# Reading a Nanobody Interface with a YigZ Family Protein

The target was a YigZ family protein from Mycoplasmatota, possibly a single domain of it, and the binder was a 120-residue nanobody.

Target sequence: MKLLEIKKSKFYPFLFNVSSKEEVKQIILKIKQEHKKAKHVVYAFIIEQNNTILSGFSDDNEPKGVAGRPLYNLLENKKIINKLIVIVRYFGGIELGKSNLLRAYLQAGKLLF

Starting nanobody: QLQLVESGGGLVQAGGSLRLSCTASGRTYVMGWFRQGPGKEREFVARIYILLDKKYYADSVKGRFTISRDNAKNTLYLQMNSLKSEDTAVYYCAANPNRLYITNYDDYSWGKGTRVTVSS

The site included target strand residues between I46 and F57, a loop at N50 and N51, a helix bearing Y72, N73 and E76, and the loop residues K79 and I81. Numbering runs sequentially along each chain and follows no antibody scheme.

Every structure and outcome here reflects a computational model's view of the interface, not a laboratory measurement. Each variant carried one edit to the binder and was compared with the parent sequence, the best design up to that point.

## The binder's CDR2 loop and its flanks

With Y56W in the binder, the complex was predicted to be far less stable. Binder Y56 had hydrogen-bonded to target E48 and rested against target E48, N51 and I53, whereas the variant could not be placed reliably. Tryptophan is larger and lacks the hydroxyl, so either crowding or the missing bond may have mattered.

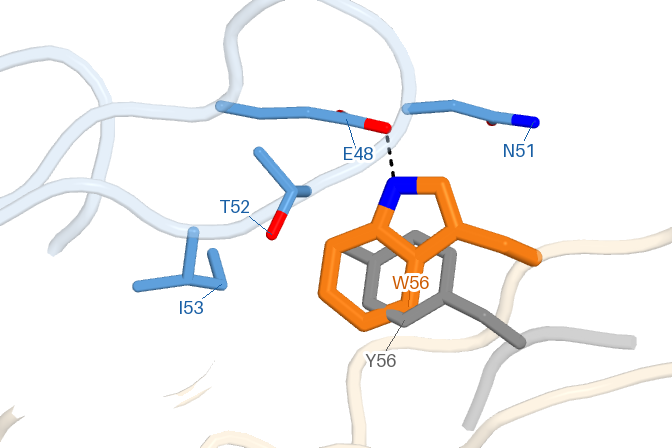
Binder edit Y56W beside target E48, N51, T52 and I53, with the old side chain in gray, the new one in orange and target residues in blue. Here and below, any dashes link polar atoms that lie close in one sampled model; only those that persist from model to model count as bonds in the text.

L52Y came out behind the parent sequence in the prediction. Binder L52 had nestled among target I46, I53, E76 and I81, a largely nonpolar patch. The tyrosine variant's binding geometry was uncertain, but a long, rigid ring plausibly suited that space less well than leucine.

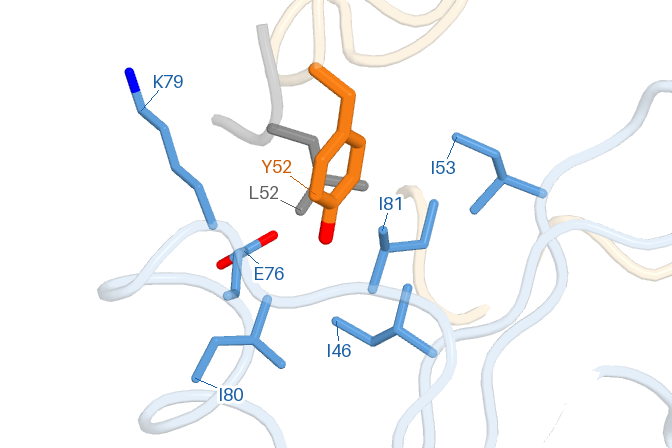
Binder edit L52Y among target I46, I53, E76, K79, I80 and I81.

For Y49M, the call was that predicted binding fell sharply. Binder Y49 had lain against target I53, forming hydrogen bonds to its backbone and to target T52. No dependable arrangement emerged with methionine, which suggested that nonpolar bulk could not stand in for a ring bearing a hydroxyl.

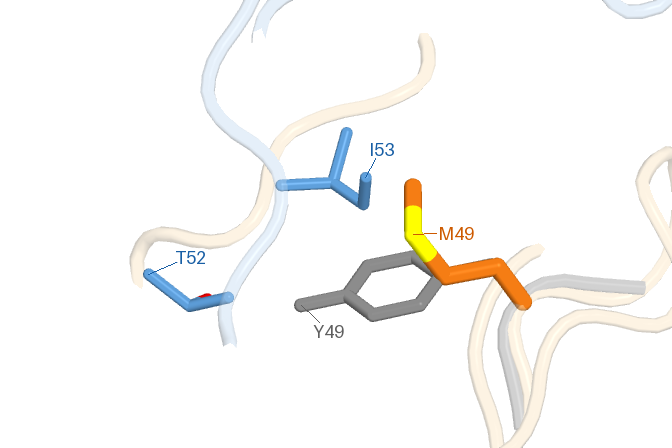
Y49M laid onto the parent's pose, with target T52 and I53.

With Y49I, modelled binding was much weaker than for the parent sequence, and the binder's placement was again unresolved. Isoleucine could in principle touch target I53, but its side chain cannot supply tyrosine's hydrogen bonds. Both replacements removed ring and hydroxyl together, so they did not show which mattered more.

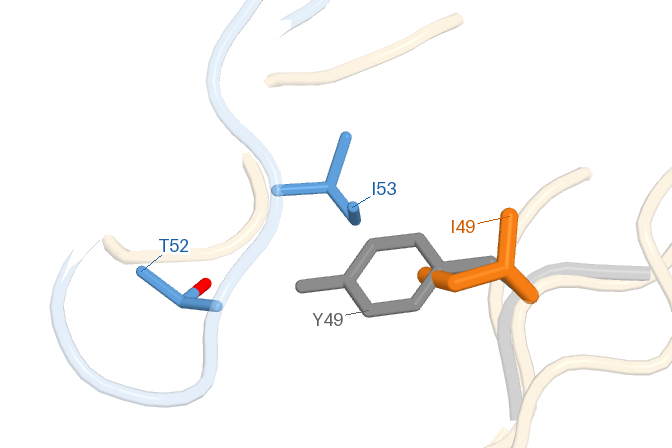
Y49I superimposed on the parent's pose, next to target T52 and I53.

## Binder loops across the target's strands and helix

Relative to the parent sequence, Y101K gave a roughly equivalent predicted binder. Binder Y101, in CDR3, had leaned on target I53 and Y72, with a hydrogen bond to E76 and a backbone hydrogen bond with S55. Lysine held no lasting contact, while binder D53 gained one with target K79, which may have offset the loss. The edit was not kept.

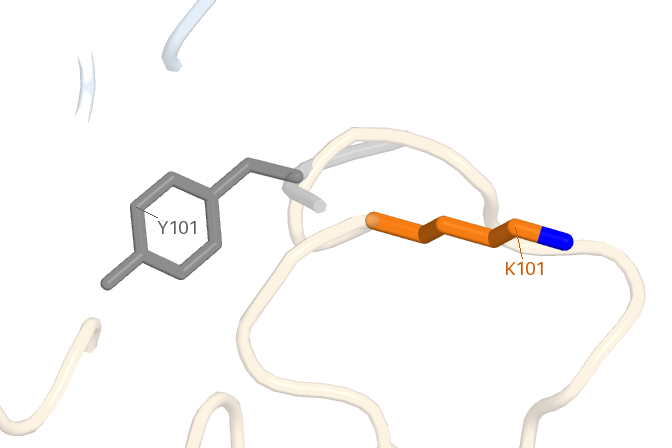
Y101K, with the parent binder laid onto the variant's pose.

Once the binder acquired K54Y, the computed complex was far less stable. Binder K54 had only grazed target I81, and the variant had no trustworthy placement. So slight a starting contact did not explain so large a drop, although the ring may have been hard to accommodate.

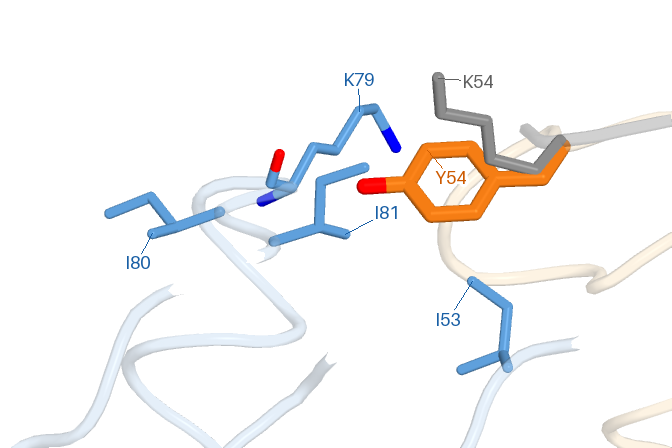
K54Y laid onto the parent's pose, near target I53, K79, I80 and I81.

Y101R was predicted to finish about level with the parent sequence. Like lysine, arginine gave up the tyrosine's contacts and formed no persistent ones of its own. Elsewhere, binder Y49, D53 and T103 gained contacts with target T52, K79 and L54, respectively, perhaps a compensating adjustment. Tyrosine was retained.

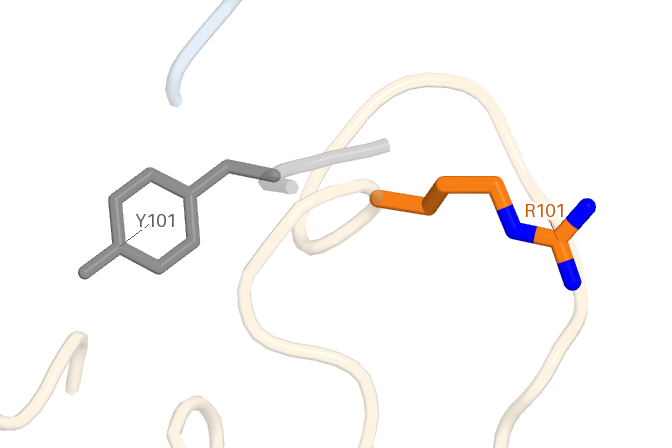
Y101R, with the parent binder superimposed on the variant's pose.

For L51N, the call was that predicted binding rose. Binder L51 had pressed against target E76 and made a backbone hydrogen bond with target K79. Asparagine preserved both interactions and added a hydrogen bond to E76. An amide can donate to a carboxylate, as a hydrocarbon cannot, which probably made it the better neighbor. L51N entered the parent sequence.

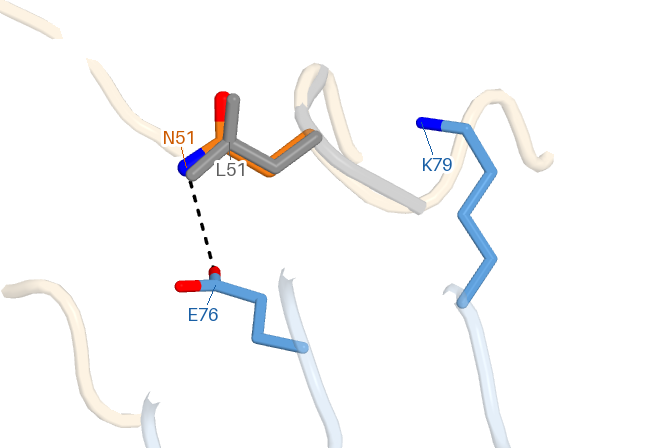
Binder edit L51N with target E76 and K79.

With Y101Q, computed binding was about equal to that of the new parent sequence. Glutamine lost the tyrosine's interactions with target I53, S55 and E76. Binder R99 gained a backbone hydrogen bond with target S55 but lost its bonds to Y72 and N77, and binder L100 left target S55. The contacts did not readily explain this tolerance, and the edit was not carried forward.

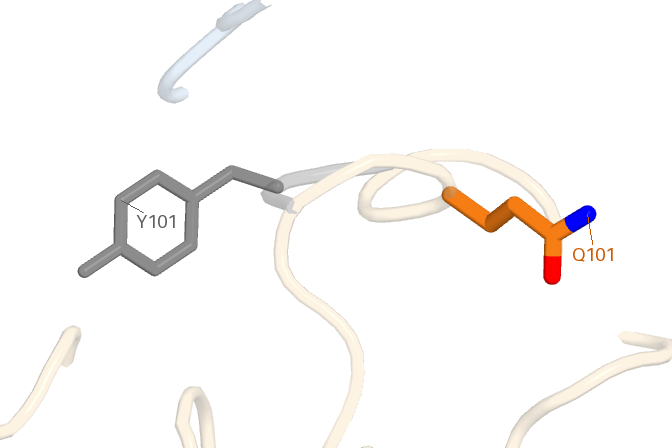
Y101Q, with the parent binder laid onto the variant's pose.

Compared with the parent sequence, Y56V made a poorer predicted binder. Tyrosine had spanned target E48, N51 and I53 and hydrogen-bonded to E48, whereas valine merely brushed target N51. Binder R47 and R99 also lost hydrogen bonds. Binder K54 gained a salt bridge to target E48 and binder D53 met target K79, but these apparently could not make up for valine's short reach.

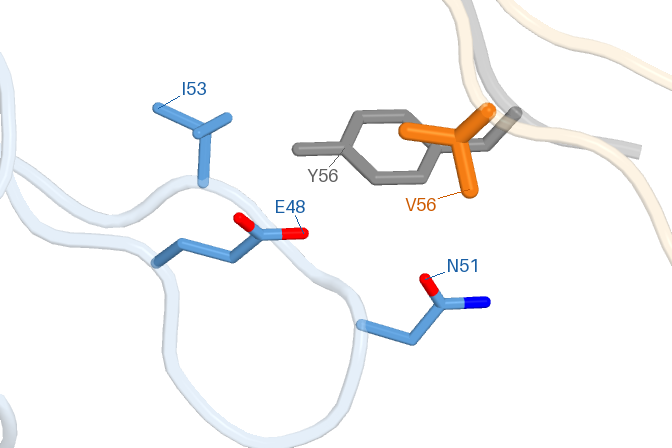
Binder edit Y56V with target E48, N51 and I53.

## CDR3 at the margin of the interface

With I102T in the binder, the complex was predicted to be far more stable. Isoleucine had skimmed target I53, and threonine only skimmed I53 and L54. Around it, binder K54 settled against target I53 and binder Y101 against target L54 and S55, while binder T103 eased away from target T52. The smaller, more polar residue may have helped its neighbors seat on the strand. I102T joined L51N in the parent sequence.

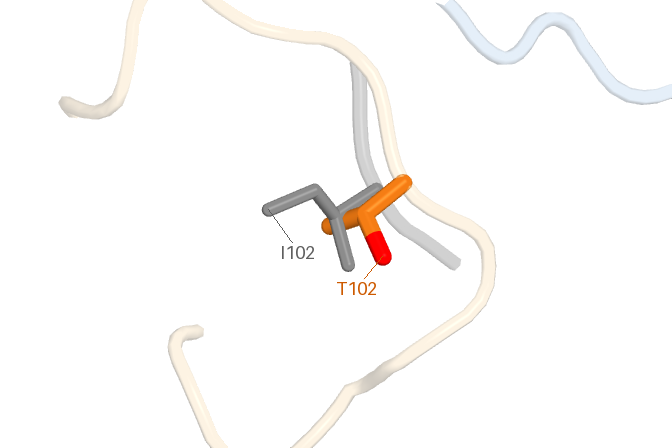
Close-up of binder edit I102T.

N96S came out ahead of the parent sequence in the prediction. Neither residue touched the target consistently, so direct contacts gave no explanation. Binder F44 reached target N51 and binder K54 formed a salt bridge with target E48, while binder L52 and L100 lost contact with target I81 and S55, respectively. Serine may have altered how CDR3 sat. The edit was carried forward.

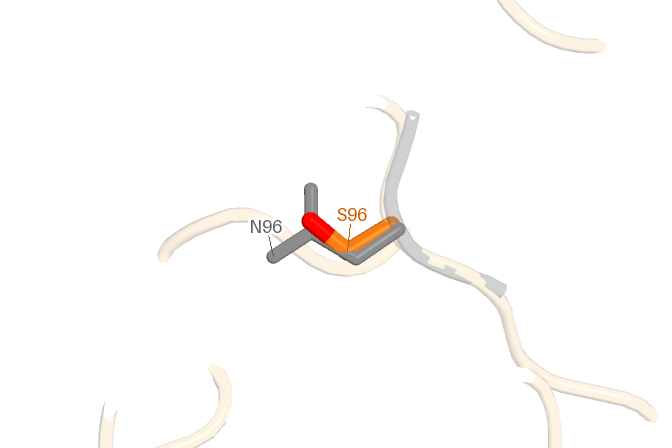
Close-up of binder edit N96S.

## The surface around target I53

For L52W, the call was that predicted binding dropped steeply. Leucine had contacted target I46, I53 and E76, and tryptophan extended this to K79, I80 and I81. Binder L100 regained target S55, but binder Y101 stopped resting against it and binder F44 lost target N51. Together with L52Y, this suggested that a large aromatic group fitted poorly here, even when it touched more of the target.

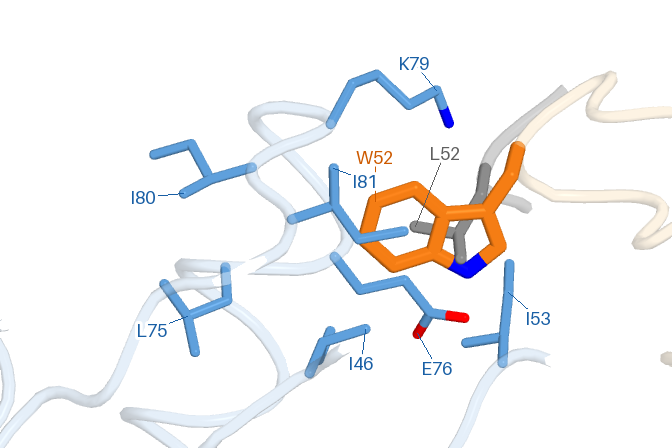
Binder edit L52W among target I46, I53, L75, E76, K79, I80 and I81.

With Y56F, modelled binding was weaker than for the parent sequence. Phenylalanine still lay against target E48, N51 and I53, but the hydrogen bond to E48 was gone, amid mixed gains and losses elsewhere. Since the edit removed only the hydroxyl, that group appeared to matter, in keeping with the tryptophan and valine results.

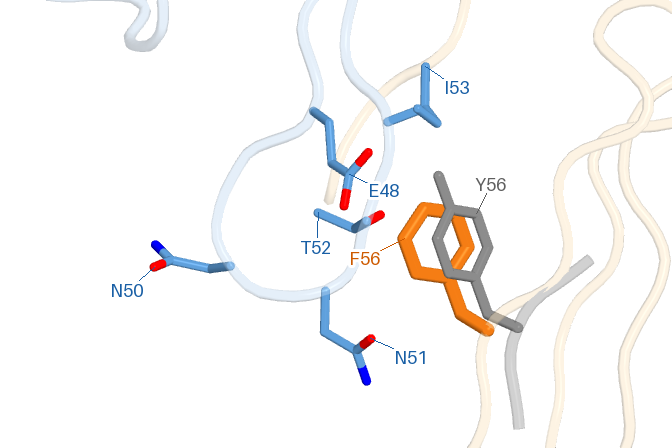
Binder edit Y56F with target E48, N50, N51, T52 and I53.

## CDR3 along the target's strand and helix

Relative to the parent sequence, L100Y made a poorer binder in the model. Binder L100 had fitted against target G56, F57 and Y72, and tyrosine kept only F57 and Y72. Binder K54 also lost target E48 and I53, and binder Y101 no longer rested on target S55. Despite its aromatic neighbors, the larger ring may have nudged the binder away from the strand.

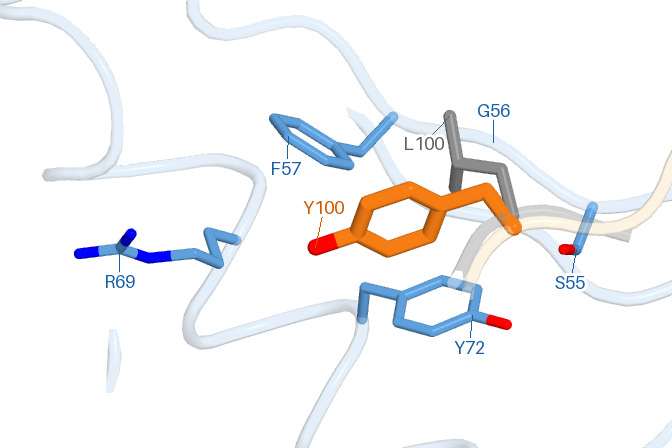
Binder edit L100Y with target S55, G56, F57, R69 and Y72.

When the binder acquired T103P, the computed complex became less stable. Threonine had made glancing contact with target Q49, T52 and L54, and proline did so only with L54. Such faint contacts explained little. Proline restricts the backbone and lacks an amide hydrogen, so it may have disturbed the loop's shape.

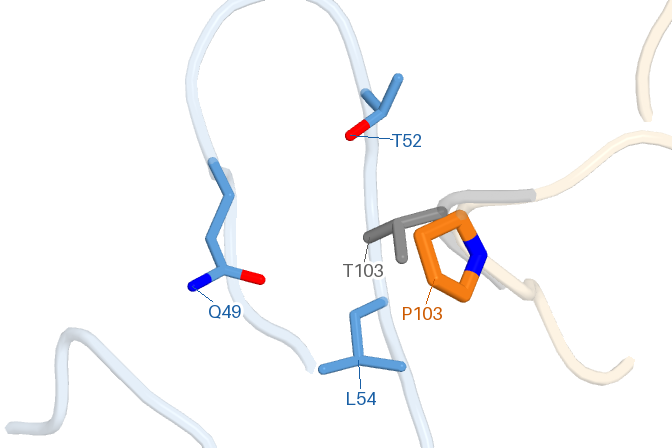
Binder edit T103P near target Q49, T52 and L54.

R99S was predicted to come out roughly level with the parent sequence. Serine kept the backbone hydrogen bond with target Y72, but traded arginine's salt bridge to target E76 and hydrogen bond to N73 for a hydrogen bond to target R69. The new bond may have compensated, or the salt bridge may have contributed little, as is common on protein surfaces. Arginine stayed.

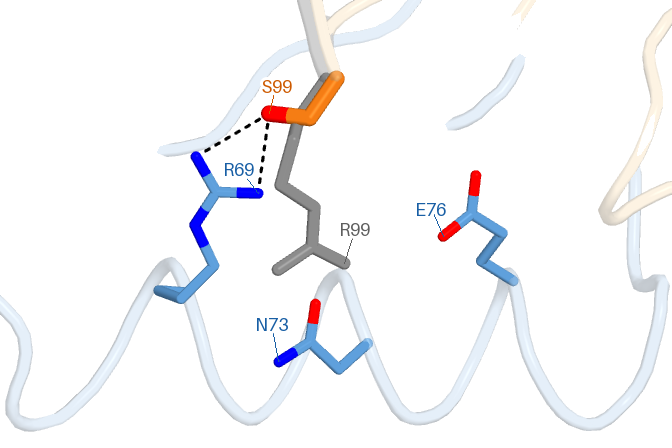
Binder edit R99S with target R69, N73 and E76.

## The interface as a whole

The best design carried L51N, N96S and I102T. It was predicted to bind far better than the starting nanobody, and its interface was modelled with confidence.

Final nanobody: QLQLVESGGGLVQAGGSLRLSCTASGRTYVMGWFRQGPGKEREFVARIYINLDKKYYADSVKGRFTISRDNAKNTLYLQMNSLKSEDTAVYYCAASPNRLYTTNYDDYSWGKGTRVTVSS

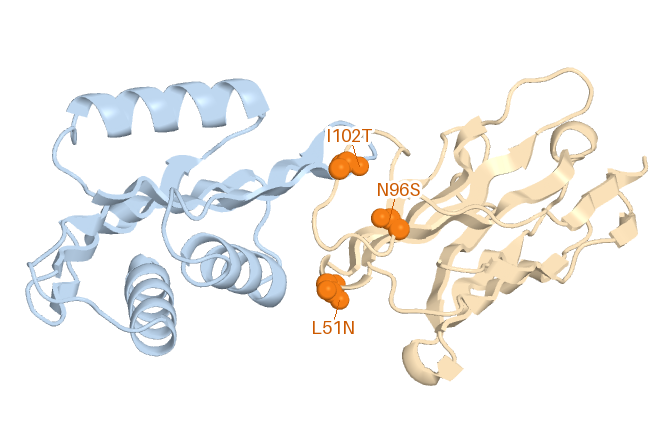
The final complex, with the target in pale blue, the binder in pale orange and side chains that differ from the start as orange spheres.

The predictions favored a binder that surrounded target I53 with Y49, L52 and Y56. Tyrosines at binder positions 49 and 56 combined ring contact with hydrogen bonds, to the target's I53 backbone and E48, respectively. Moderately sized leucines suited binder position 52, against target I46 and I53, and position 100, against target G56, F57 and Y72.

Beside target E76, the favored residue at binder position 51 was a hydrogen-bonding asparagine. Small polar residues, serine at binder position 96 and threonine at 102, seemed to help indirectly, while positions 99 and 101 tolerated the replacements tried despite their visible contacts. On the binder, the predictions argued against large aromatics at 52 and 100, tyrosine in place of K54, proline at 103, and giving up the tyrosine at either 49 or 56.